# Side-chain replacements in a nanobody against a cellulose binding domain-containing protein

The target was a cellulose binding domain-containing protein from Micromonosporaceae, and the sequence used may represent one domain of it.

Target sequence: MEQRVRRGVRAHQPGSTAVTSWVVEFDLPAGSRVSSSWSSVRTQTGQHYRFTNATYNGDIAPGASEAFGFNVAGTGTPVNCTVNGRPC

Starting nanobody: QVQLQESGGGLVQAGGSLRLSCAASGSTSSIFEMGWYRQAPGKEREFVAGIKSDGNTNYADSVKGRFTISRDNDTVYLQMNSLKPEDTAVYYCAAWSLDPVNPNFLLMYWGQGTQVTVSS

Structure prediction before any mutation:
């Protein structure tokens, strides 16, 4: 059975500015891949993953957060994670 | 660990209502969000509704105006009104817990699911 890790990213919006969309990006080590994801739209180039908001969770008020989830096949964990360009 | 127990599913005629409940137990203090997903036969599991610890809610477009999520401590409820046959699915409670190593990441827990069947 392929190993799967039930993980998510909290897309937090700090400060006094709201956003109407979010982008989360991260890399996975070789040998690991995202096998499924939800509450986001996933695109991938090699071991680099980009997740954009779903239709229902793109608006983030100041100081608030949204979330999305994913499963990893393999044992790697995300590295170089950013939310709208800021490090996770 | 977090355990989730759903209840309230059943058979209902189109236009009817059901109320689902999900009780969370275990390490519940770090729960960021609880909510509901559903999976119909032959389809992928899809988001239905979620409620965060600050009370903020999100709904899938297909259920807006018909379903209402609410929370009382570690129990969440999904009031489903004006049910349609296309709402037929197994409904799964889900909880997001902050990862203690890095709280910008989340761990997700699922319940066992409760069947909702809407007959025409």
């Amino acid at each position: 059975m392929e190993q799967r890790v039930r993980r998510g990213v909290r897309a937090h919006q700090p400060g006094s500015t709201a956003v109407t969309s979010w982008v989360v990006e991260f890399d996975l080590p070789a040998g690991s891949r995202v096998s499924s994801s939800w509450s986001s739209v996933r695109t991938q180039t090699g071991q680099h993953y980009r997740f954009t908001n779903a239709t229902y969770n793109g608006d983030i008020a100041p100081g608030a957060s949204e979330a999305f989830g994913f499963n990893v096949a393999g044992t790697g964990t995300p590295v170089n994670c950013t939310v709208n360009g800021r490090p996770c | 660990q977090v355990q989730l127990q759903e209840s309230g599913g059943g058979l209902v005629q189109a236009g009817g209502s059901l109320r689902l409940s999900c009780a969370a137990s275990g390490s519940t203090s770090s729960i960021f969000e609880m909510g509901w997903y559903r999976q119909a036969p032959g389809k992928e599991r899809e988001f239905v509704a979620g409620i965060k610890s600050d009370g903020n809610t999100n709904y899938a477009d297909s259920v807006k105006g018909r379903f209402t999520i609410s929370r009382d401590n570690d129990t969440v409820y999904l009031q489903m009104n004006s049910l349609k046959p296309e709402d037929t699915a197994v409904y799964y409670c889900a909880a997001w817990s902050l990862d203690p190593v890095n709280p910008n990441f989340l761990l997700m827990y699922w319940g066992q699911g409760t069947q909702v069947t809407v007959s025409s």

The site comprised target strand residues R6–R10, W38 and S65–F68, bordered by loop residues S39, Y56, D59, P78, C81 and C88. Both chains are numbered sequentially, without an antibody numbering scheme. All structures and changes in binding described here were computed, and none was measured. Each round made replacements in the baseline, the best nanobody up to that point, and was compared with it.

## CDR3 along the R6–R10 strand

Round 1 combined L107G and M108V in CDR3. L107 had only grazed target R6 and R7, while M108 lay against target W38. The variant was predicted to bind more tightly and became the baseline. G107 made no steady contact, but V108 kept W38, added R7 and formed a backbone hydrogen bond to R6. Smaller residues may have let the loop settle against the strand, although their contributions were not separated.

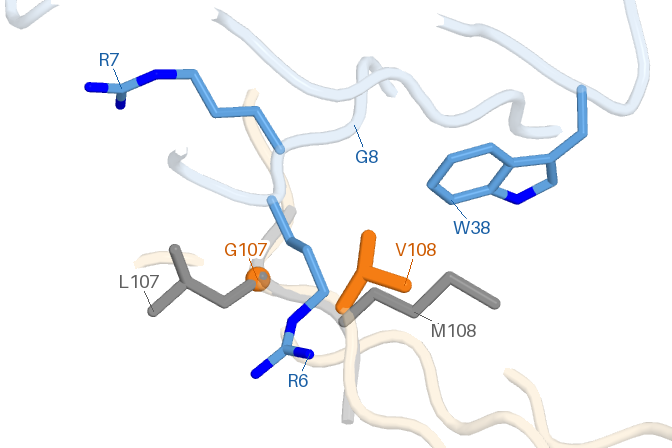
M108V and L107G near target R6, R7, G8 and W38, with old side chains gray, new ones orange and target residues blue. In every panel, a dashed line is a polar contact in that particular model; the text goes by what most predictions agree on, which may be fewer bonds.

Round 2 tested L106E. The leucine had covered target G8, V9 and R10, its backbone hydrogen-bonded to that of G8. Predicted binding was much weaker, and no reliable pose emerged. Despite the nearby arginine, a carboxylate was probably costly to bury here.

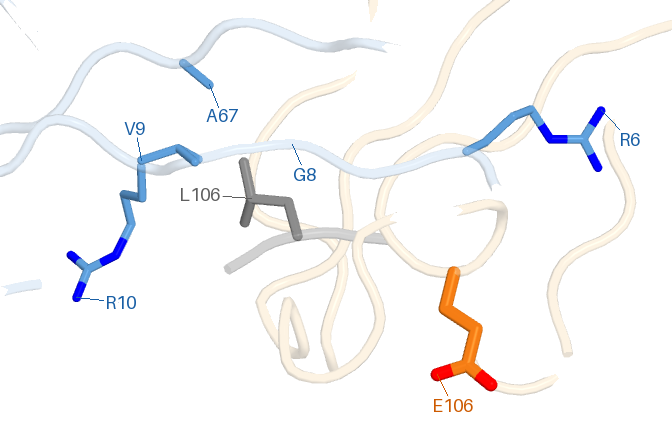
L106E, overlaid on the earlier design's pose, with target G8, V9, R10 and A67.

## The face around S65–F68

Round 3 paired N58K in CDR2 with L98F in CDR3. N58 had hydrogen-bonded to target E66, and L98 had brushed target R10. This design was predicted to bind much more weakly. K58 formed a salt bridge with E66 and F98 rested on R10, so the contacts did not explain the loss.

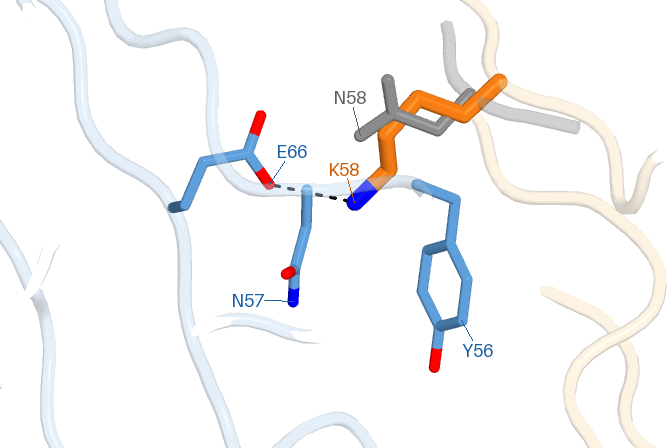
N58K beside target Y56, N57 and E66.

In round 4, F32V replaced a CDR1 ring that had spanned target R10, S65 and A67. The prediction was for weaker binding. Valine kept no steady contact and was presumably too short to reach across the two strands.

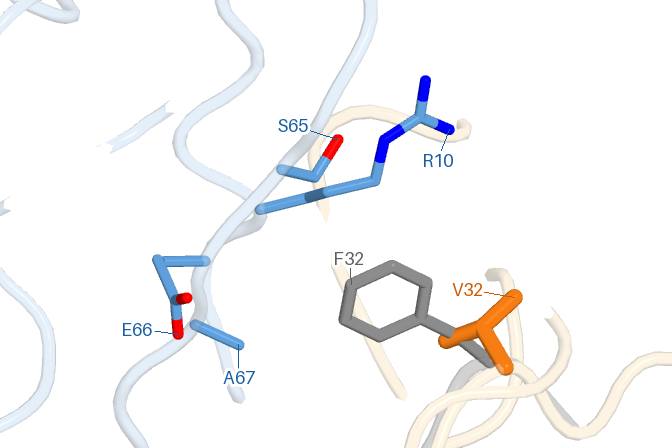
F32V with target R10, S65, E66 and A67.

Round 5 changed the same ring with F32I and added N102Y at a CDR3 position in marginal contact with target C88. The pair was predicted to bind far more weakly and could not be placed with confidence. Losing the ring probably contributed, though the tyrosine may also have interfered.

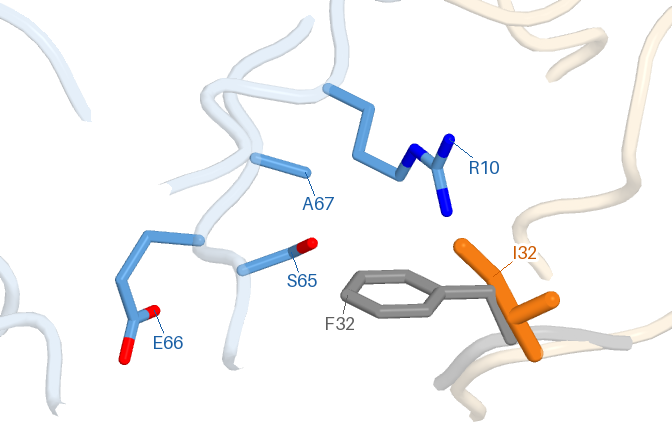
F32I near target R10, S65, E66 and A67.

Round 6 revisited those two contacts with F32P and N102F. Predicted binding again fell sharply, without a dependable pose. Proline lacks the reach of phenylalanine and restricts the backbone, but its effect could not be distinguished from that of F102.

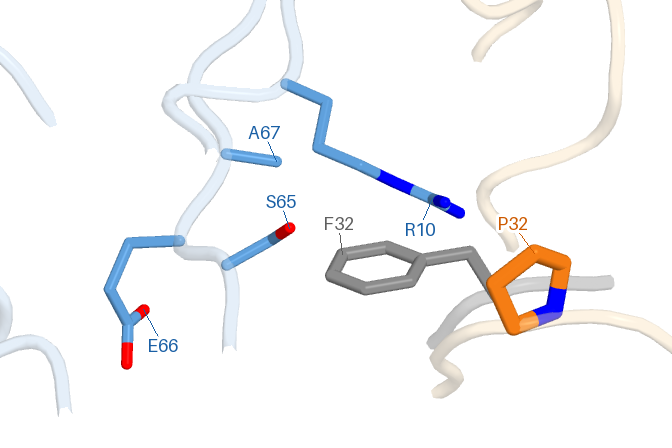
F32P alongside target R10, S65, E66 and A67.

Round 7 combined N58K with W96Y in CDR3. N58 had its hydrogen bond to target E66, and W96 lay against target W38, A67, F68 and G69. The design was predicted to bind more tightly, and both replacements were carried forward. K58 formed a salt bridge with E66, while Y96 kept A67 and F68 and hydrogen-bonded to W38. Either polar interaction could have helped. The result suggested that L98F had been the liability in round 3, unless W96Y offset a cost of the lysine.

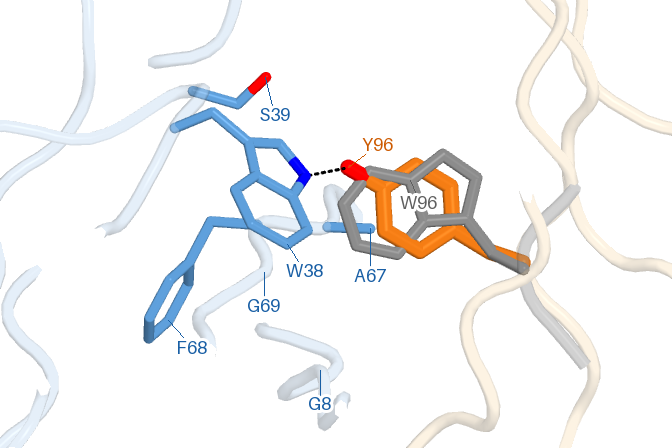
W96Y among target W38, S39, A67, F68 and G69.

## The patch between G8 and A67

Round 8 introduced L106F, where leucine now touched target A67 as well as G8, V9 and R10. The variant was predicted to bind more weakly. Phenylalanine retained all these contacts and the backbone bond, but nanobody Y37 lost its hydrogen bond to target S39, and nanobody F105 lost target C88. The larger ring may have nudged the surrounding interface out of place.

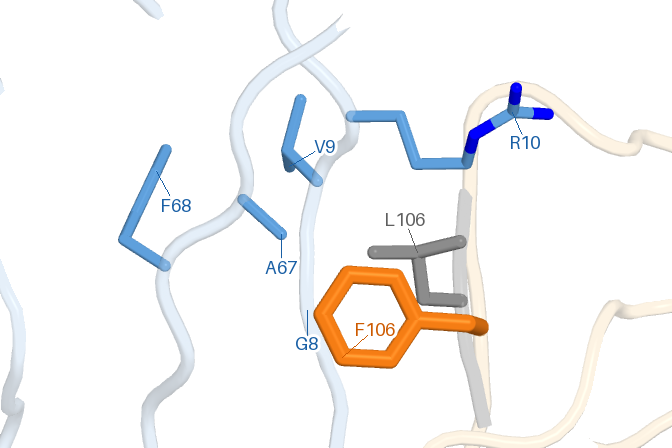
L106F with target G8, V9, R10, A67 and F68.

Round 9 replaced the same leucine with a polar residue of similar size, L106N. Much weaker binding was predicted. Asparagine kept G8 and gained a hydrogen bond to the backbone of target V9, but no longer covered V9, R10 or A67. The extra bond apparently could not repay the lost nonpolar packing.

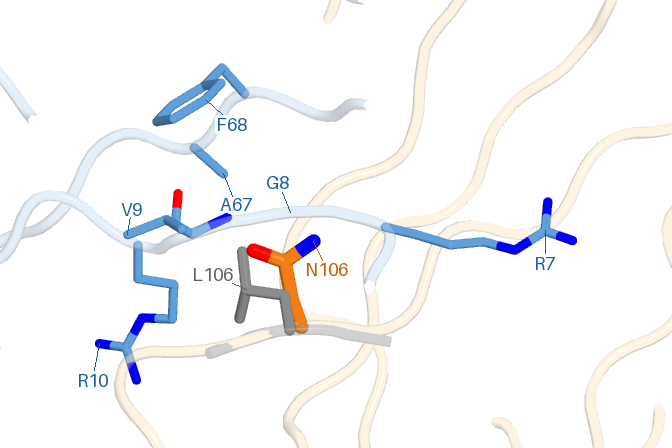
L106N near target G8, V9, R10 and A67.

Round 10 made F32L and Y96G. F32 had touched target S65 and A67, while Y96 had engaged target W38, A67 and F68. The double replacement was predicted to bind far more weakly. L32 reached only target R10, and G96 had no steady partner. Removing both rings probably left much of this face uncovered.

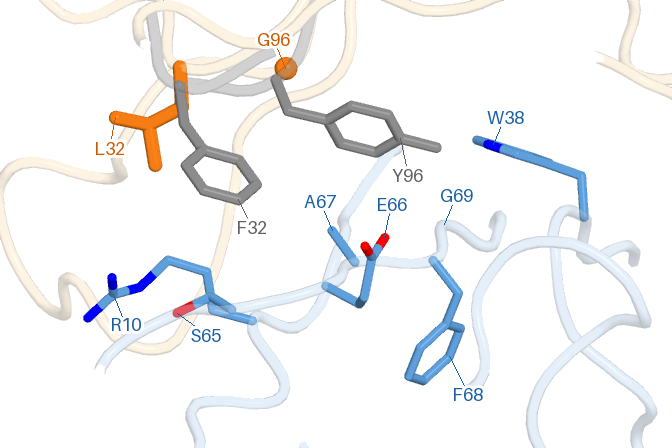
Y96G and F32L with target R10, W38, S65, A67 and F68.

Round 11 joined F32Y, over target S65 and A67, with L106V, over target G8–R10 and A67. Predicted binding weakened. Y32 hydrogen-bonded to the S65 backbone but lost A67, and V106 retained only G8. Valine may have underfilled the patch, although neither replacement was tested alone.

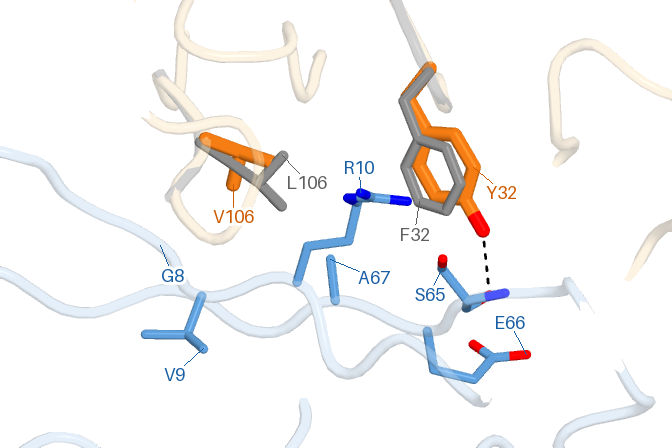
L106V and F32Y near target G8, V9, R10, S65 and A67.

## The CDR3 loop and the P78–C88 edge

Round 12 tested S97P at a CDR3 position with no steady target contact. This variant was predicted to bind more tightly and took over as the baseline. Proline made no steady contact either, and changes elsewhere were mixed: nanobody F32 gained target R10, while nanobody Y96 lost target A67. The contacts gave no clear explanation, but proline may have stiffened the loop in a suitable shape.

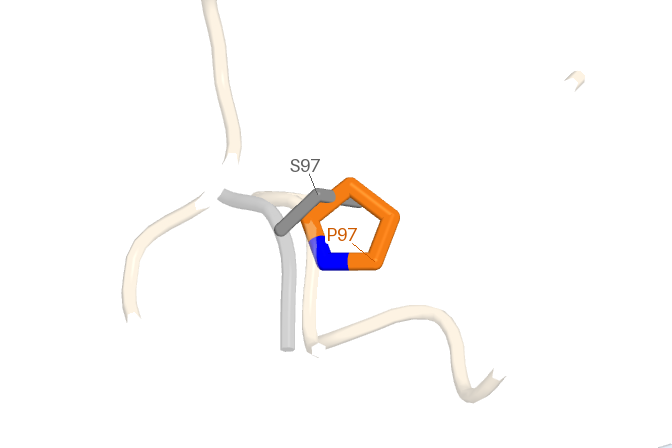
S97P, with no target residue close enough to be drawn.

Round 13 altered two other CDR3 residues lacking steady contacts, through D99L and G107N. The design was predicted to bind much more weakly. L99 stayed clear of the target and N107 reached target V5, but nanobody P103 and N104 lost their backbone hydrogen bonds to target R10. A change in loop shape was a plausible cause.

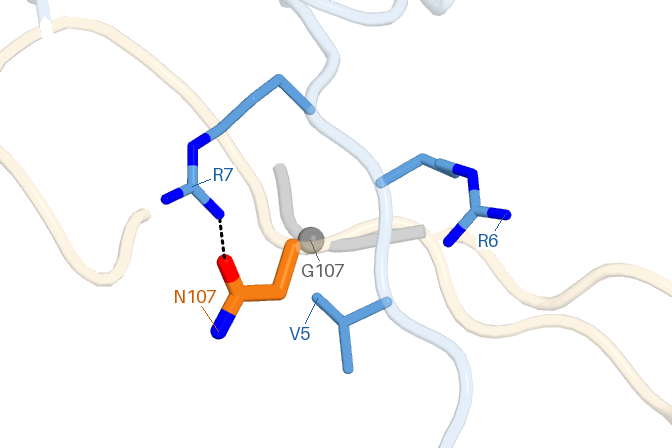
G107N beside target V5, R6 and R7.

Round 14 combined L98G with F105I. L98 had lightly touched target R10, whereas F105 sat among target V9, P78, C81 and C88. The prediction was for far weaker binding. The pose shifted, and I105 lost C88 while gaining target R7, F26 and F70. The backbone bonds from nanobody P103 and N104 to R10 disappeared, which may have outweighed the new packing.

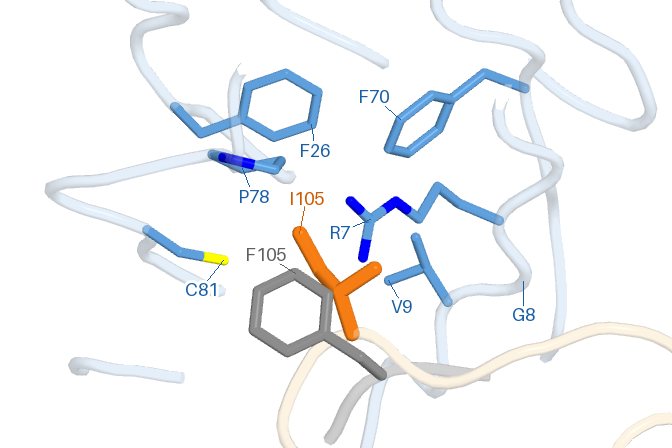
F105I among target R7, V9, F26, F70, P78 and C81.

Round 15 introduced K58H and N104W. K58 had formed the salt bridge with target E66, and N104 had touched target C88 while pairing with the R10 backbone. Predicted binding was again much weaker. W104 kept both interactions and added contact with target H12 and a hydrogen bond to the C88 backbone. H58 lay against target Y56, without the salt bridge. The lost charge pair or the bulk of tryptophan could have been responsible.

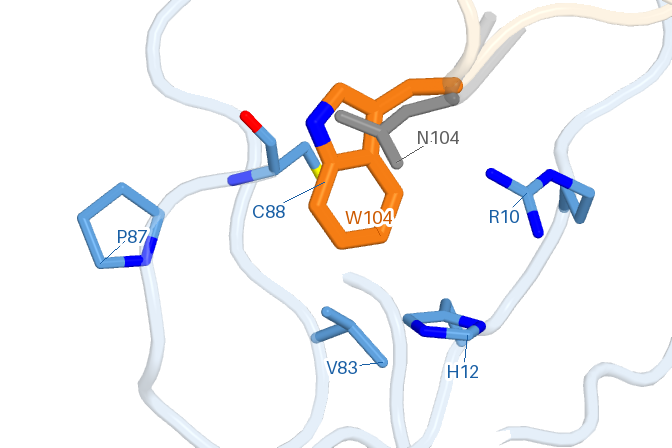
N104W with target R10, H12, V83, P87 and C88.

Round 16 paired F105I, in the cluster of target V9, P78, C81 and C88, with V108W, where valine touched target R6, R7 and W38. The pair was predicted to bind much more weakly. I105 only skimmed target G8 and V9. W108 reached target F68 and G69, and nanobody Y96 lost its hydrogen bond to W38. A vacated cluster and crowding near W38 were both possible causes.

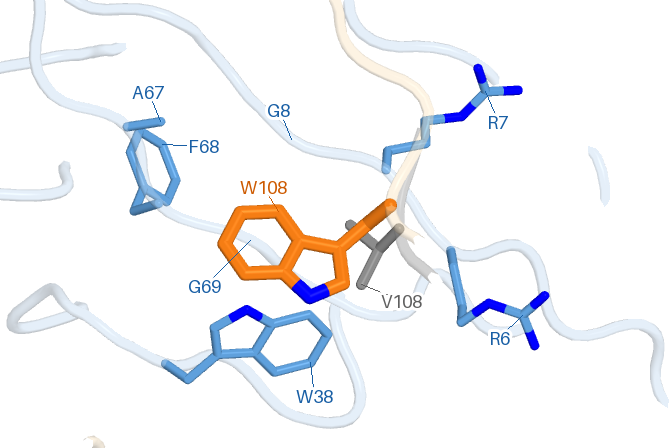
V108W near target R6, R7, W38, F68 and G69.

Round 17 made Y59F, at a CDR2 residue that grazed target Y56, and F105N, in the same cluster around target P78. Far weaker binding was predicted. F59 remained peripheral, while N105 lost P78, C81 and C88 and only brushed target G8–R10. A small amide probably suited this nonpolar surface poorly, though Y59F was not ruled out.

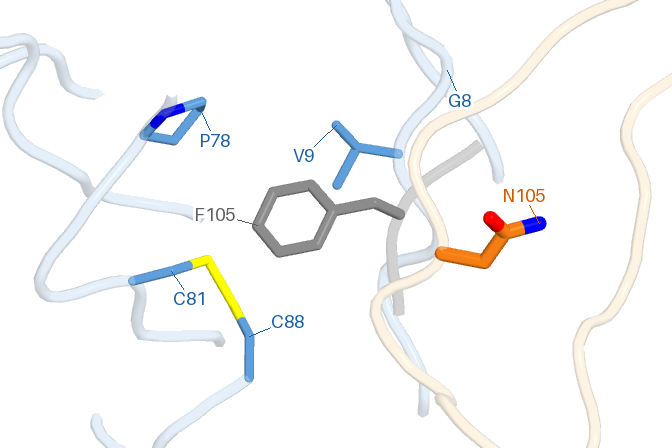
F105N with target G8, V9, P78, C81 and C88.

## The interface as a whole

The best design came from round 12 and carried N58K, W96Y, S97P, L107G and M108V. It was predicted to bind far more tightly than the starting nanobody, and its interface was modelled with confidence.

Final nanobody: QVQLQESGGGLVQAGGSLRLSCAASGSTSSIFEMGWYRQAPGKEREFVAGIKSDGNTKYADSVKGRFTISRDNDTVYLQMNSLKPEDTAVYYCAAYPLDPVNPNFLGVYWGQGTQVTVSS

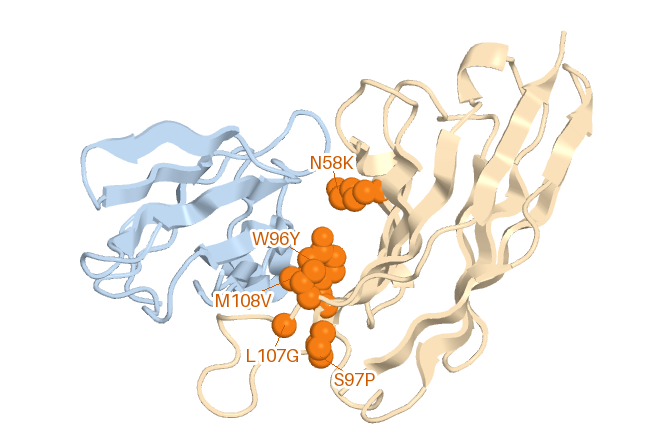
The final complex, with the target pale blue, the nanobody pale orange and side chains that differ from the start as orange spheres.

The predictions favored a CDR3 that kept the backbone bonds from P103 and N104 to target R10, and from L106 to target G8. Single replacements supported leucine at 106, phenylalanine rather than valine at 32, and proline at 97. Paired replacements, less conclusive, favored F105 in the cluster around target P78, Y96 and V108 beside target W38, glycine at 107, and K58 joining nanobody K52 opposite target E66. Framework residues Y37, F47 and W110 supplied aromatic contacts with target W38 and Y56 but were never varied. The predictions argued against acidic, polar or bulkier side chains at 106, against trading the rings at 32, 96 and 105 for smaller groups, and against added contacts that came at the expense of backbone pairing with target R10.